# Editing a nanobody against nitrogen regulatory protein P-II

The target is nitrogen regulatory protein P-II from Eubacteriales.

Target sequence: MVLLTVVLNKTECLDEILHAFAENGINGATILDSTGMAHTLSDDEDFRFIASLRQILDPDRESSKTILTVIDEGKIPLVSKIVNDATGGLNNPDTGIMFCTNVTYMEGFEKNNAI

Starting nanobody, numbered sequentially along the chain: DVQLVESGGGVVQPGGSLRLSCVASGYTVSRGVQGWYRQAPGKEREKVAHINLVGEPEYADSAKGRFTISRDESKNTVYLQMNSLRPEDTAAYYCRAWVLRRIQEYWGQGTLVTVSS

Here is the predicted structure of the unmutated complex.
Amino acid sequence: MVLLTVVLNKTECLDEILHAFAENGINGATILDSTGMAHTLSDDEDFRFIASLRQILDPDRESSKTILTVIDEGKIPLVSKIVNDATGGLNNPDTGIMFCTNVTYMEGFEKNNAI
Amino acid sequence: DVQLVESGGGVVQPGGSLRLSCVASGYTVSRGVQGWYRQAPGKEREKVAHINLVGEPEYADSAKGRFTISRDESKNTVYLQMNSLRPEDTAAYYCRAWVLRRIQEYWGQGTLVTVSS
């Protein structure tokens, strides 16, 4: 089992990702509101006047969404396809990042991937 | 225009086998999720199996070990192989598709399976 984390800057894609997760049997996910370091610095008045910082920030993206779900590691190709298809590709600027970490122990309700 | 056409239903004795086919048109099956659902008289439609975007099958508890869903991309067709059939498997069987980047789901017309002595 792995914890899938998707930090989604292109937040208009969230509903499409979650719908595709459900259709493909990924039925348990937690959505967090999140803010990246670049956006945090752009909102600080002491940092807003630095021209080089403004050139790297997207001022129209005030927040991001972080998706957390525990999946079988065999599902990584499936969730990668879903996220990349929905966003147009994670290698594009200001889209997001996804990664997995091992889950060495978990407790809770029995099956989050049940049909 | 997405269309799903089921075939392969019929009458079979308990313990028998049937293979259902669902021919898809208007999209490529590898760009979607397909599933088989069934509805017995007086009951709600229930999922039997599905095959996801990357070709992995999942089954309802009632189908595990007896039914196999598969996909043939060269024929744009989804199958349900049903073995060890029981009278409680008697139902209309429907093919369902969800297509990548589309909002609506698509359904076939259904094919009748009757399991009786």
């Amino acid at each position: 089992m792995v914890l899938l984390t998707v930090v989604l800057n292109k937040t208009e894609c969230l509903d499409e990702i979650l719908h595709a997760f459900a259709e493909n049997g990924i039925n348990g996910a937690t959505i967090l509101d999140s803010t990246g370091m670049a956006h945090t610095l752009s909102d600080d008045e002491d940092f807003r006047f630095i021209a080089s910082l403004r050139q790297i920030l997207d001022p129209d993206r005030e927040s991001s969404k972080t998706i957390l779900t525990v999946i079988d590691e065999g599902k990584i190709p499936l969730v990668s396809k879903i996220v990349n298809d929905a966003t147009g590709g994670l290698n594009n600027p200001d889209t997001g990042i996804m990664f997995c970490t091992n889950v060495t122990y978990m407790e809770g309700f029995e099956k989050n991937n049940a049909i | 225009d997405v269309q799903l056409v089921e075939s392969g239903g019929g009458v079979v004795q308990p313990g028998g086998s049937l293979r259902l086919s669902c021919v898809a048109s208007g999209y490529t099956v590898s760009r979607g999720v397909q599933g088989w659902y069934r509805q017995a008289p007086g009951k709600e439609r229930e999922k039997v199996a599905h095959i996801n975007l990357v070709g992995e099958p999942e089954y309802a508890d009632s189908a595990k070990g007896r039914f196999t869903i598969s996909r043939d991309e060269s024929k744009n067709t989804v199958y349900l192989q049903m073995n060890s059939l029981r009278p409680e498997d008697t139902a209309a069987y429907y093919c369902r598709a969800w297509v990548l980047r589309r909002i609506q789901e698509y359904w076939g017309q259904g094919t009748l399976v009757t399991v009786s002595s």

All structures and effects described here are predicted by computation, and none has been checked by experiment.

## Variant 1: R96K/R101Y

R96K/R101Y ranks worse than the starting design, which remains the baseline. In the binder's CDR3, Arg96 forms a salt bridge with target Glu23, while Arg101 pairs with Glu16 and hydrogen-bonds to the Asp85 backbone. Lysine keeps the charge with less reach, and tyrosine drops it. The variant cannot be placed reliably on the target, and either edit could be responsible.

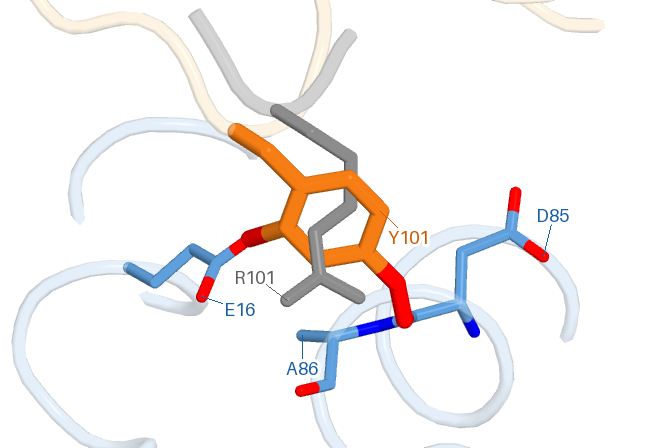
R101Y near target Glu16, Asp85 and Ala86, with the old side chain gray, the new one orange and target residues blue. Throughout, dashed lines are the polar contacts of just the one model drawn; the text goes by what most predictions agree on, which may be fewer bonds.

## Variant 2: V33R

V33R is predicted to destabilize the complex. Binder Val33, in CDR1, only grazes target Glu23 and Asn24. Arginine could in principle pair with the glutamate, but no dependable binding mode emerges, perhaps because the site lacks room for so long a side chain.

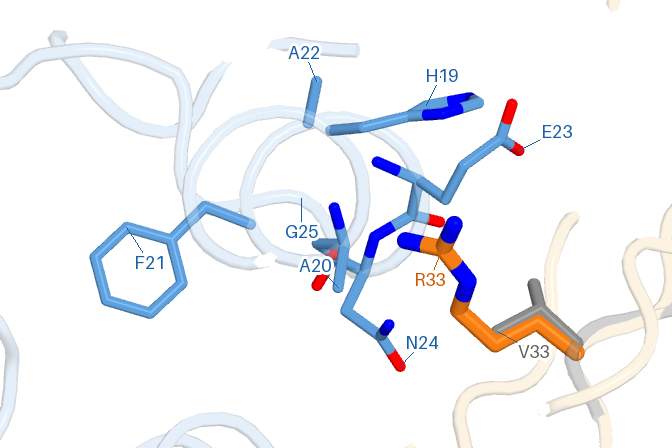
V33R overlaid on the baseline pose, near target His19, Ala20, Glu23 and Asn24.

## Variant 3: E58I

Predicted affinity falls with E58I. Binder Glu58, in CDR2, shares target Lys75 with binder Glu56, each forming a salt bridge. Isoleucine cannot complement that charge, which may be why the variant's position on the target becomes uncertain.

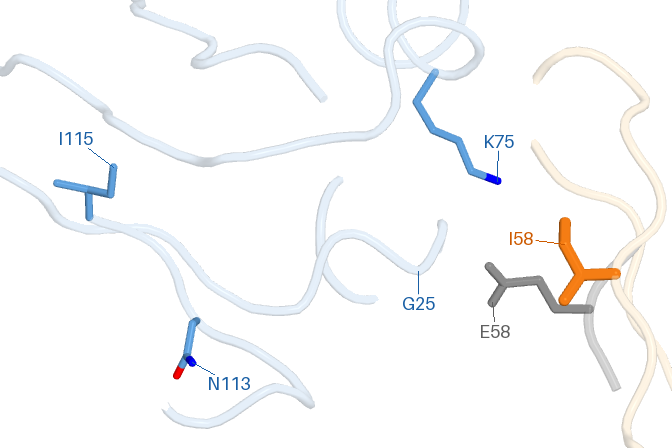
E58I beside target Gly25, Lys75, Asn113 and Ile115.

## Variant 4: V54M

V54M ranks far better and becomes the baseline. Both the old valine and the new methionine, in CDR2, pack against target Leu78. Methionine is longer and more flexible, so it plausibly covers this hydrophobic spot on the helix more fully.

Elsewhere, binder Val33 now packs against target Glu23, and binder Arg101 against Asp85. Binder Arg31 also comes close to target Lys81, a potentially repulsive pairing that the design evidently tolerates.

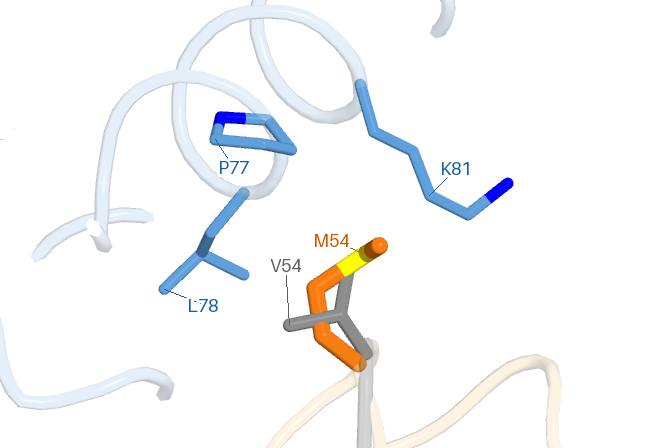
V54M with target Pro77, Leu78 and Lys81.

## Variant 5: N52R/E58Y/Y59K

N52R/E58Y/Y59K is far inferior by the score and is discarded. In the baseline CDR2, Asn52 fits against target Asn24 and Leu78, Glu58 pairs with Lys75, and Tyr59 has no lasting target contact. The edits remove an acid and add positive charge to a loop facing a lysine. Repulsion or crowding could explain why no reliable pose is found.

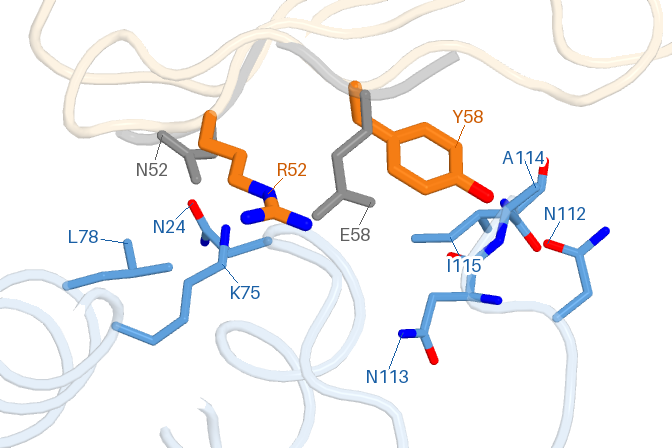
N52R and E58Y overlaid on the baseline pose, near target Asn24, Lys75 and Leu78.

## Variant 6: Y59N/R96V/L100F

Y59N/R96V/L100F is predicted to destabilize the complex greatly, so the baseline stands. Valine at binder position 96 cannot form the salt bridge to target Glu23. Phenylalanine puts a rigid ring where binder Leu100 rests on target Asp85, while Tyr59 has no steady contact to lose. The CDR3 edits are the likelier causes, but the modelled pose is too uncertain to tell.

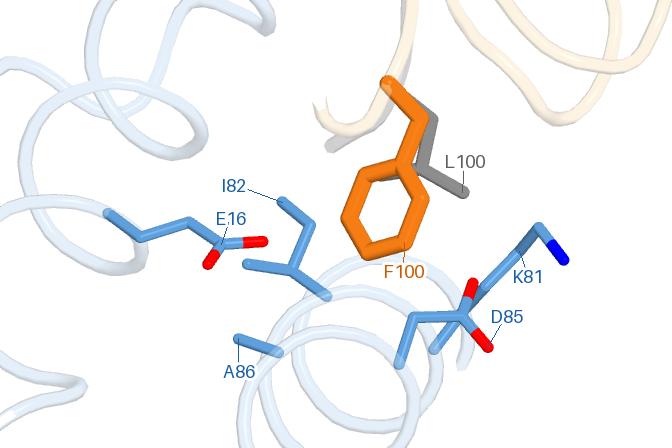
L100F overlaid on the baseline pose, near target Glu16, Lys81, Ile82, Asp85 and Ala86.

## Variant 7: N52Y/Y59I/R101H

With N52Y/Y59I/R101H, predicted affinity falls sharply, and the edits are dropped. Tyrosine is much bulkier than the binder's Asn52, which lies against target Asn24 and Leu78. Histidine replaces the flexible Arg101, spanning target Glu16 and Asp85, with a short, mostly neutral ring. Position 59 lies away from the contacts. Either new ring might fit poorly, and no trustworthy pose results.

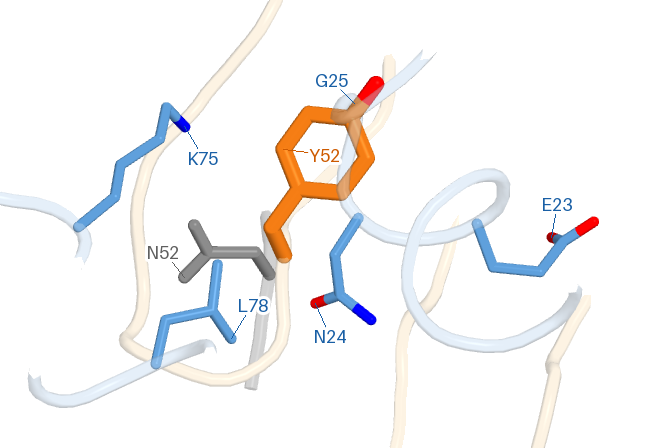
N52Y among target Glu23, Asn24, Gly25, Lys75 and Leu78.

## Variant 8: R31M/E58L/Y59A

R31M/E58L/Y59A ranks far worse than the baseline. Binder Met31 removes the positive charge near target Lys81 but only brushes Asp85. Leu58 gives up the salt bridge to Lys75, and neither it nor Ala59 holds a target contact.

The binder also shifts. Its Arg101 trades the salt bridge with target Glu16 for a backbone hydrogen bond and stops packing on Asp85, while its Ile103 settles against Glu16 and His19. Any relief of repulsion apparently fails to offset the other changes.

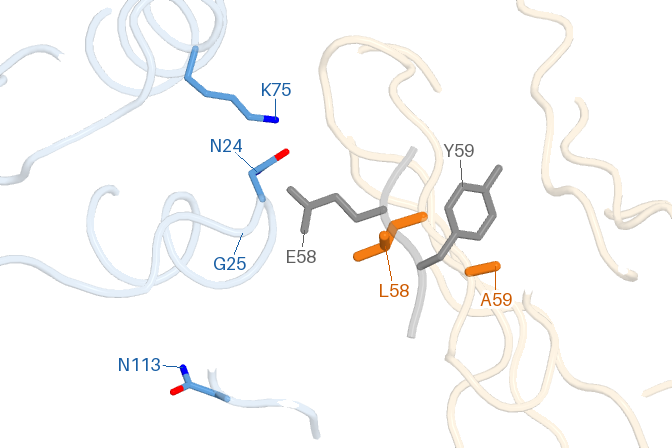
E58L and Y59A near target Asn24, Gly25, Lys75 and Asn113.

## Variant 9: R101Y

R101Y alone is far inferior by the score, and the baseline is kept. Binder Arg101 packs against target Glu16 and Asp85, with a salt bridge to the first and a hydrogen bond to the backbone of the second. With tyrosine, no reliable complex is modelled. This edit is therefore harmful by itself, although lost contacts cannot be separated from a poor fit of the ring.

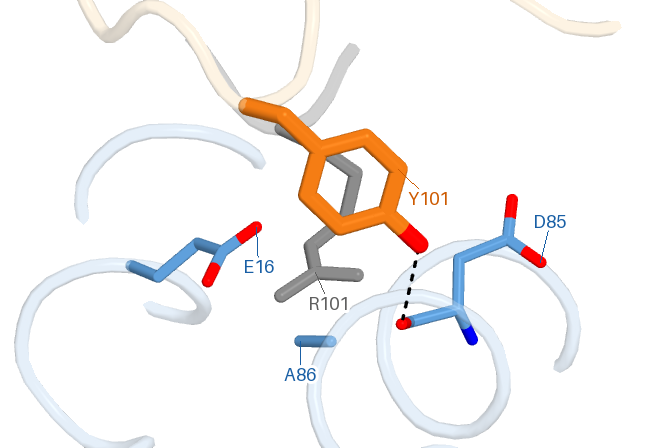
R101Y with target Glu16, Asp85 and Ala86.

## Variant 10: H50Y/R96N/I103L

H50Y/R96N/I103L is predicted to destabilize the complex severely and is not retained. Binder His50 lightly touches target Glu23, Asn24 and Gly25, and binder Ile103 just reaches His19. The clearest chemical loss is at position 96, where neutral asparagine cannot form a salt bridge with target Glu23. The pose is unresolved, however, and the other edits may contribute.

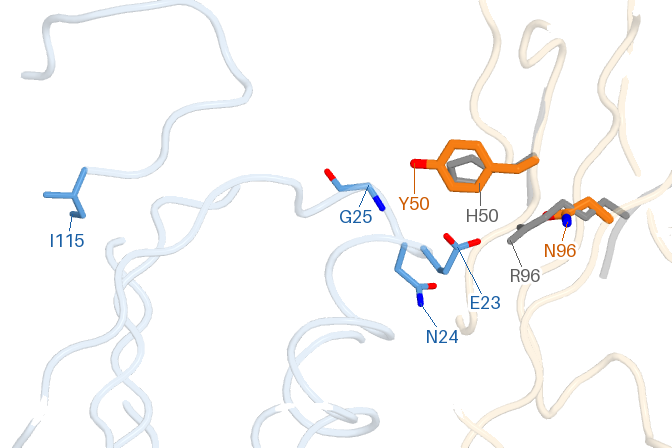
H50Y and R96N near target Glu23, Asn24, Gly25 and Ile115.

## Variant 11: N52K/M54L

Predicted affinity drops steeply with N52K/M54L, leaving the baseline unchanged. Binder Asn52 and Met54 both lie against target Leu78. Lysine brings a positive charge toward a helix bearing Lys75 and Lys81, while branched leucine has less reach than methionine. Either could explain the lack of a convincing pose.

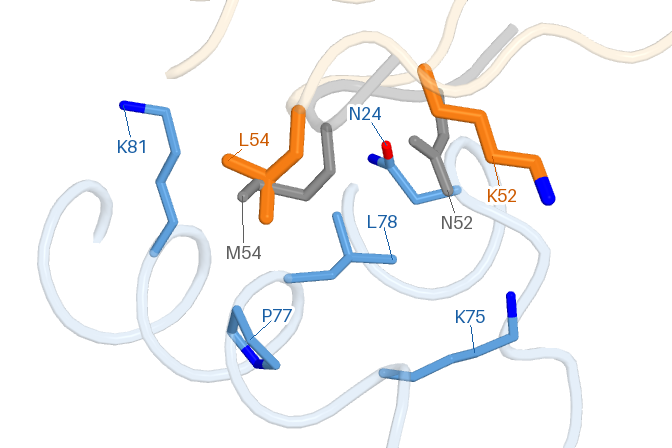
M54L and N52K near target Asn24, Lys75, Pro77, Leu78 and Lys81.

## Variant 12: R31W/L53W

R31W/L53W ranks far worse and is set aside. Binder Arg31 sits near target Lys81. Binder Leu53 packs against target Asn24 and Leu78 and makes a backbone hydrogen bond to Asn24. Tryptophans may be too bulky to let these loops lie against the helices, and the variant finds no well-defined position.

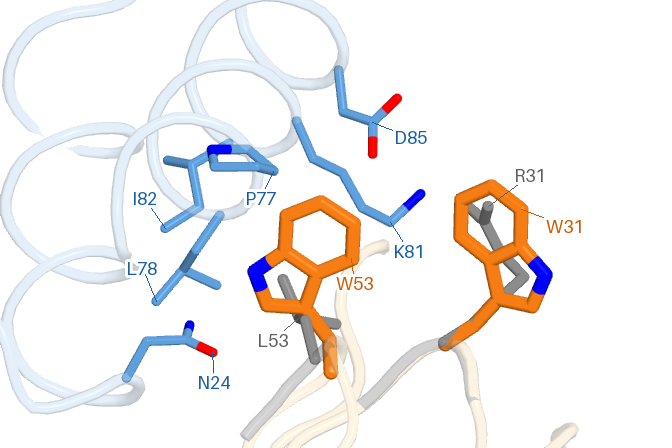
L53W and R31W overlaid on the baseline pose, near target Asn24, Leu78, Lys81, Ile82 and Asp85.

## Variant 13: M54V/V99D/R101S

M54V/V99D/R101S is greatly inferior to the baseline by the score. Returning to valine undoes the favorable edit against target Leu78. Binder Val99 has no stable contact, but aspartate adds negative charge to a loop facing acidic residues. Serine gives up Arg101's reach to target Glu16 and Asp85. The pose is unreliable, and the reversal at 54 may account for much of the loss.

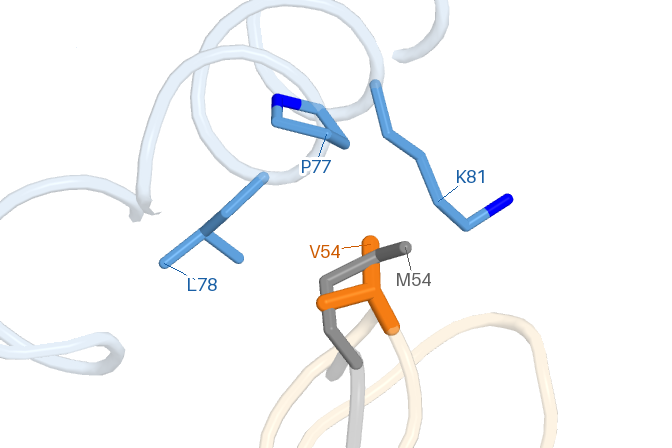
M54V with target Pro77, Leu78 and Lys81.

## Variant 14: V33A/I103V

V33A/I103V is predicted to stabilize the complex, and both edits enter the baseline. Binder Ala33 only skims target Glu23 and Asn24, whereas valine packed against Glu23. Binder Val103 keeps isoleucine's light touch on His19.

Nearby, binder His50 gains a hydrogen bond to the target's Glu23 backbone, and binder Leu53 exchanges packing on Asn24 for packing on Lys81. The edited residues' own contacts do not explain the gain. Smaller side chains may let the neighbors settle better.

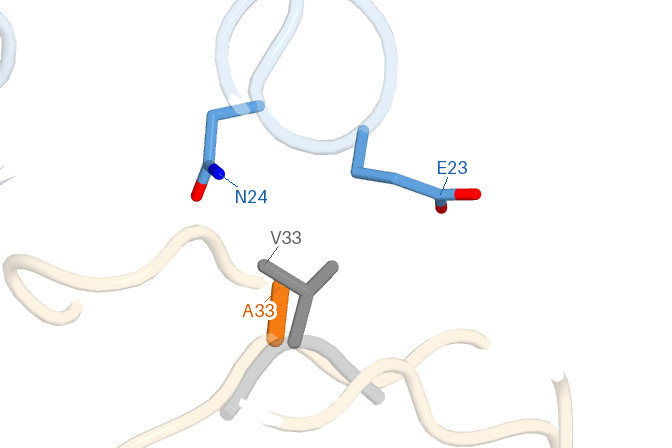
V33A beside target Glu23 and Asn24.

## Variant 15: A33V/L53M/R101A

Predicted affinity rises with A33V/L53M/R101A, which becomes the baseline. Binder Val33 again packs against target Glu23. Met53 keeps the backbone hydrogen bond to target Asn24 and, where leucine packed on Leu78 and Lys81, spreads across Asn24, Lys81, Ile82 and Asp85. Ala101 loses the salt bridge to Glu16 and only grazes that residue.

In CDR1, binder Arg31 leaves its unfavorable pairing with target Lys81 to pack against Asp85 and form a salt bridge with it. Binder Ser30 gains a backbone hydrogen bond to Lys81, while the His50 hydrogen bond disappears.

One reading is that shrinking residue 101 frees Asp85 for Arg31 while methionine fills the space between the helices. No edit can be credited separately, but Arg101 is dispensable in this combination.

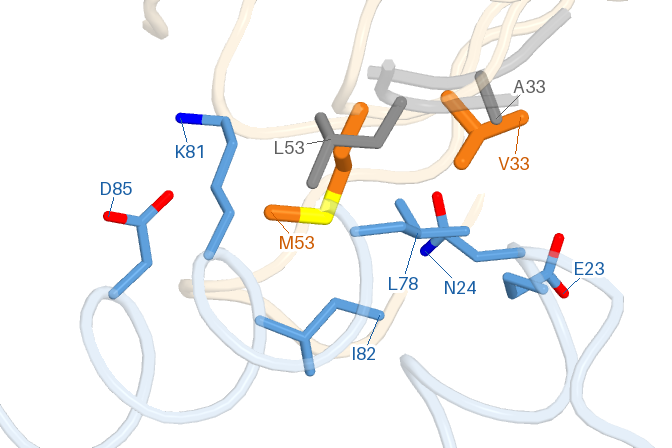
L53M and A33V with target Glu23, Asn24, Leu78, Lys81, Ile82 and Asp85.

## Variant 16: V33L

V33L ranks far worse and is rejected. Binder Leu33 keeps the packing on target Glu23 and adds Asn24, but salt bridges are lost elsewhere, from binder Arg31 to Asp85 and from binder Glu56 to Lys75. The larger side chain may wedge the partners apart, so that extra local contact comes at the expense of the wider fit.

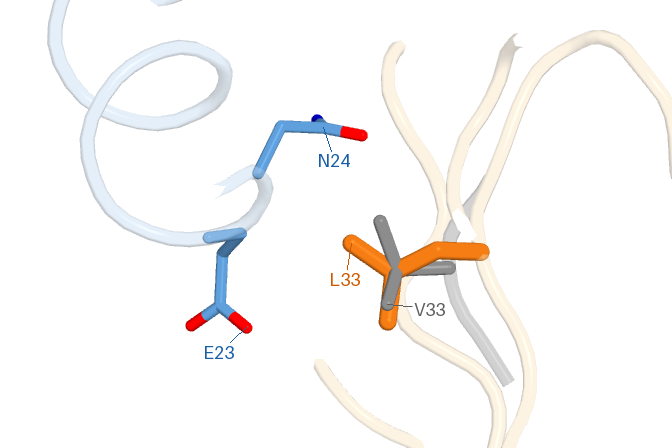
V33L against target Glu23 and Asn24.

## The resulting design

Variant 15 is the best overall. It ranks far better than the start and has a confidently predicted interface. It carries L53M, V54M, R101A and I103V, with position 33 back at valine.

Final sequence: DVQLVESGGGVVQPGGSLRLSCVASGYTVSRGVQGWYRQAPGKEREKVAHINMMGEPEYADSAKGRFTISRDESKNTVYLQMNSLRPEDTAAYYCRAWVLARVQEYWGQGTLVTVSS

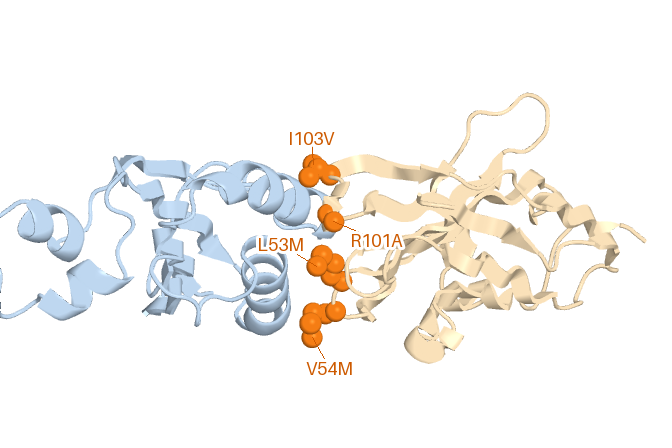
The final complex, with the target pale blue, the binder pale orange and side chains that differ from the start as orange spheres.

## What this target wants from a binder

The predictions favor flexible hydrophobic side chains against the target's two contacted helices. Binder Met54 covers Pro77, Leu78 and Lys81 and is the only gain traced to a single edit. Met53 reaches from Asn24 to Ile82 and Asp85, with the compact Asn52 beside it on Leu78. In CDR3, Trp98 lies on target His19, Ala20 and Glu23, Leu100 on Glu16, Asp85 and Ala86, and Val103 on Glu16 and His19.

Around this packing, the models favor complementary charges: binder Arg96 for Glu23, Arg31 for Asp85 and Glu56 for Lys75. Glu58 also appears worth keeping. Its salt bridge is not among the final contacts, but every variant replacing it ranks worse.

The predictions disfavor anything larger than valine among the residues tried at 33, and tyrosine at 101, where alanine can serve. Bulky or positive residues at 52, tryptophans at 31 and 53, and replacements of Arg96 also fare poorly, though they appear only alongside other edits.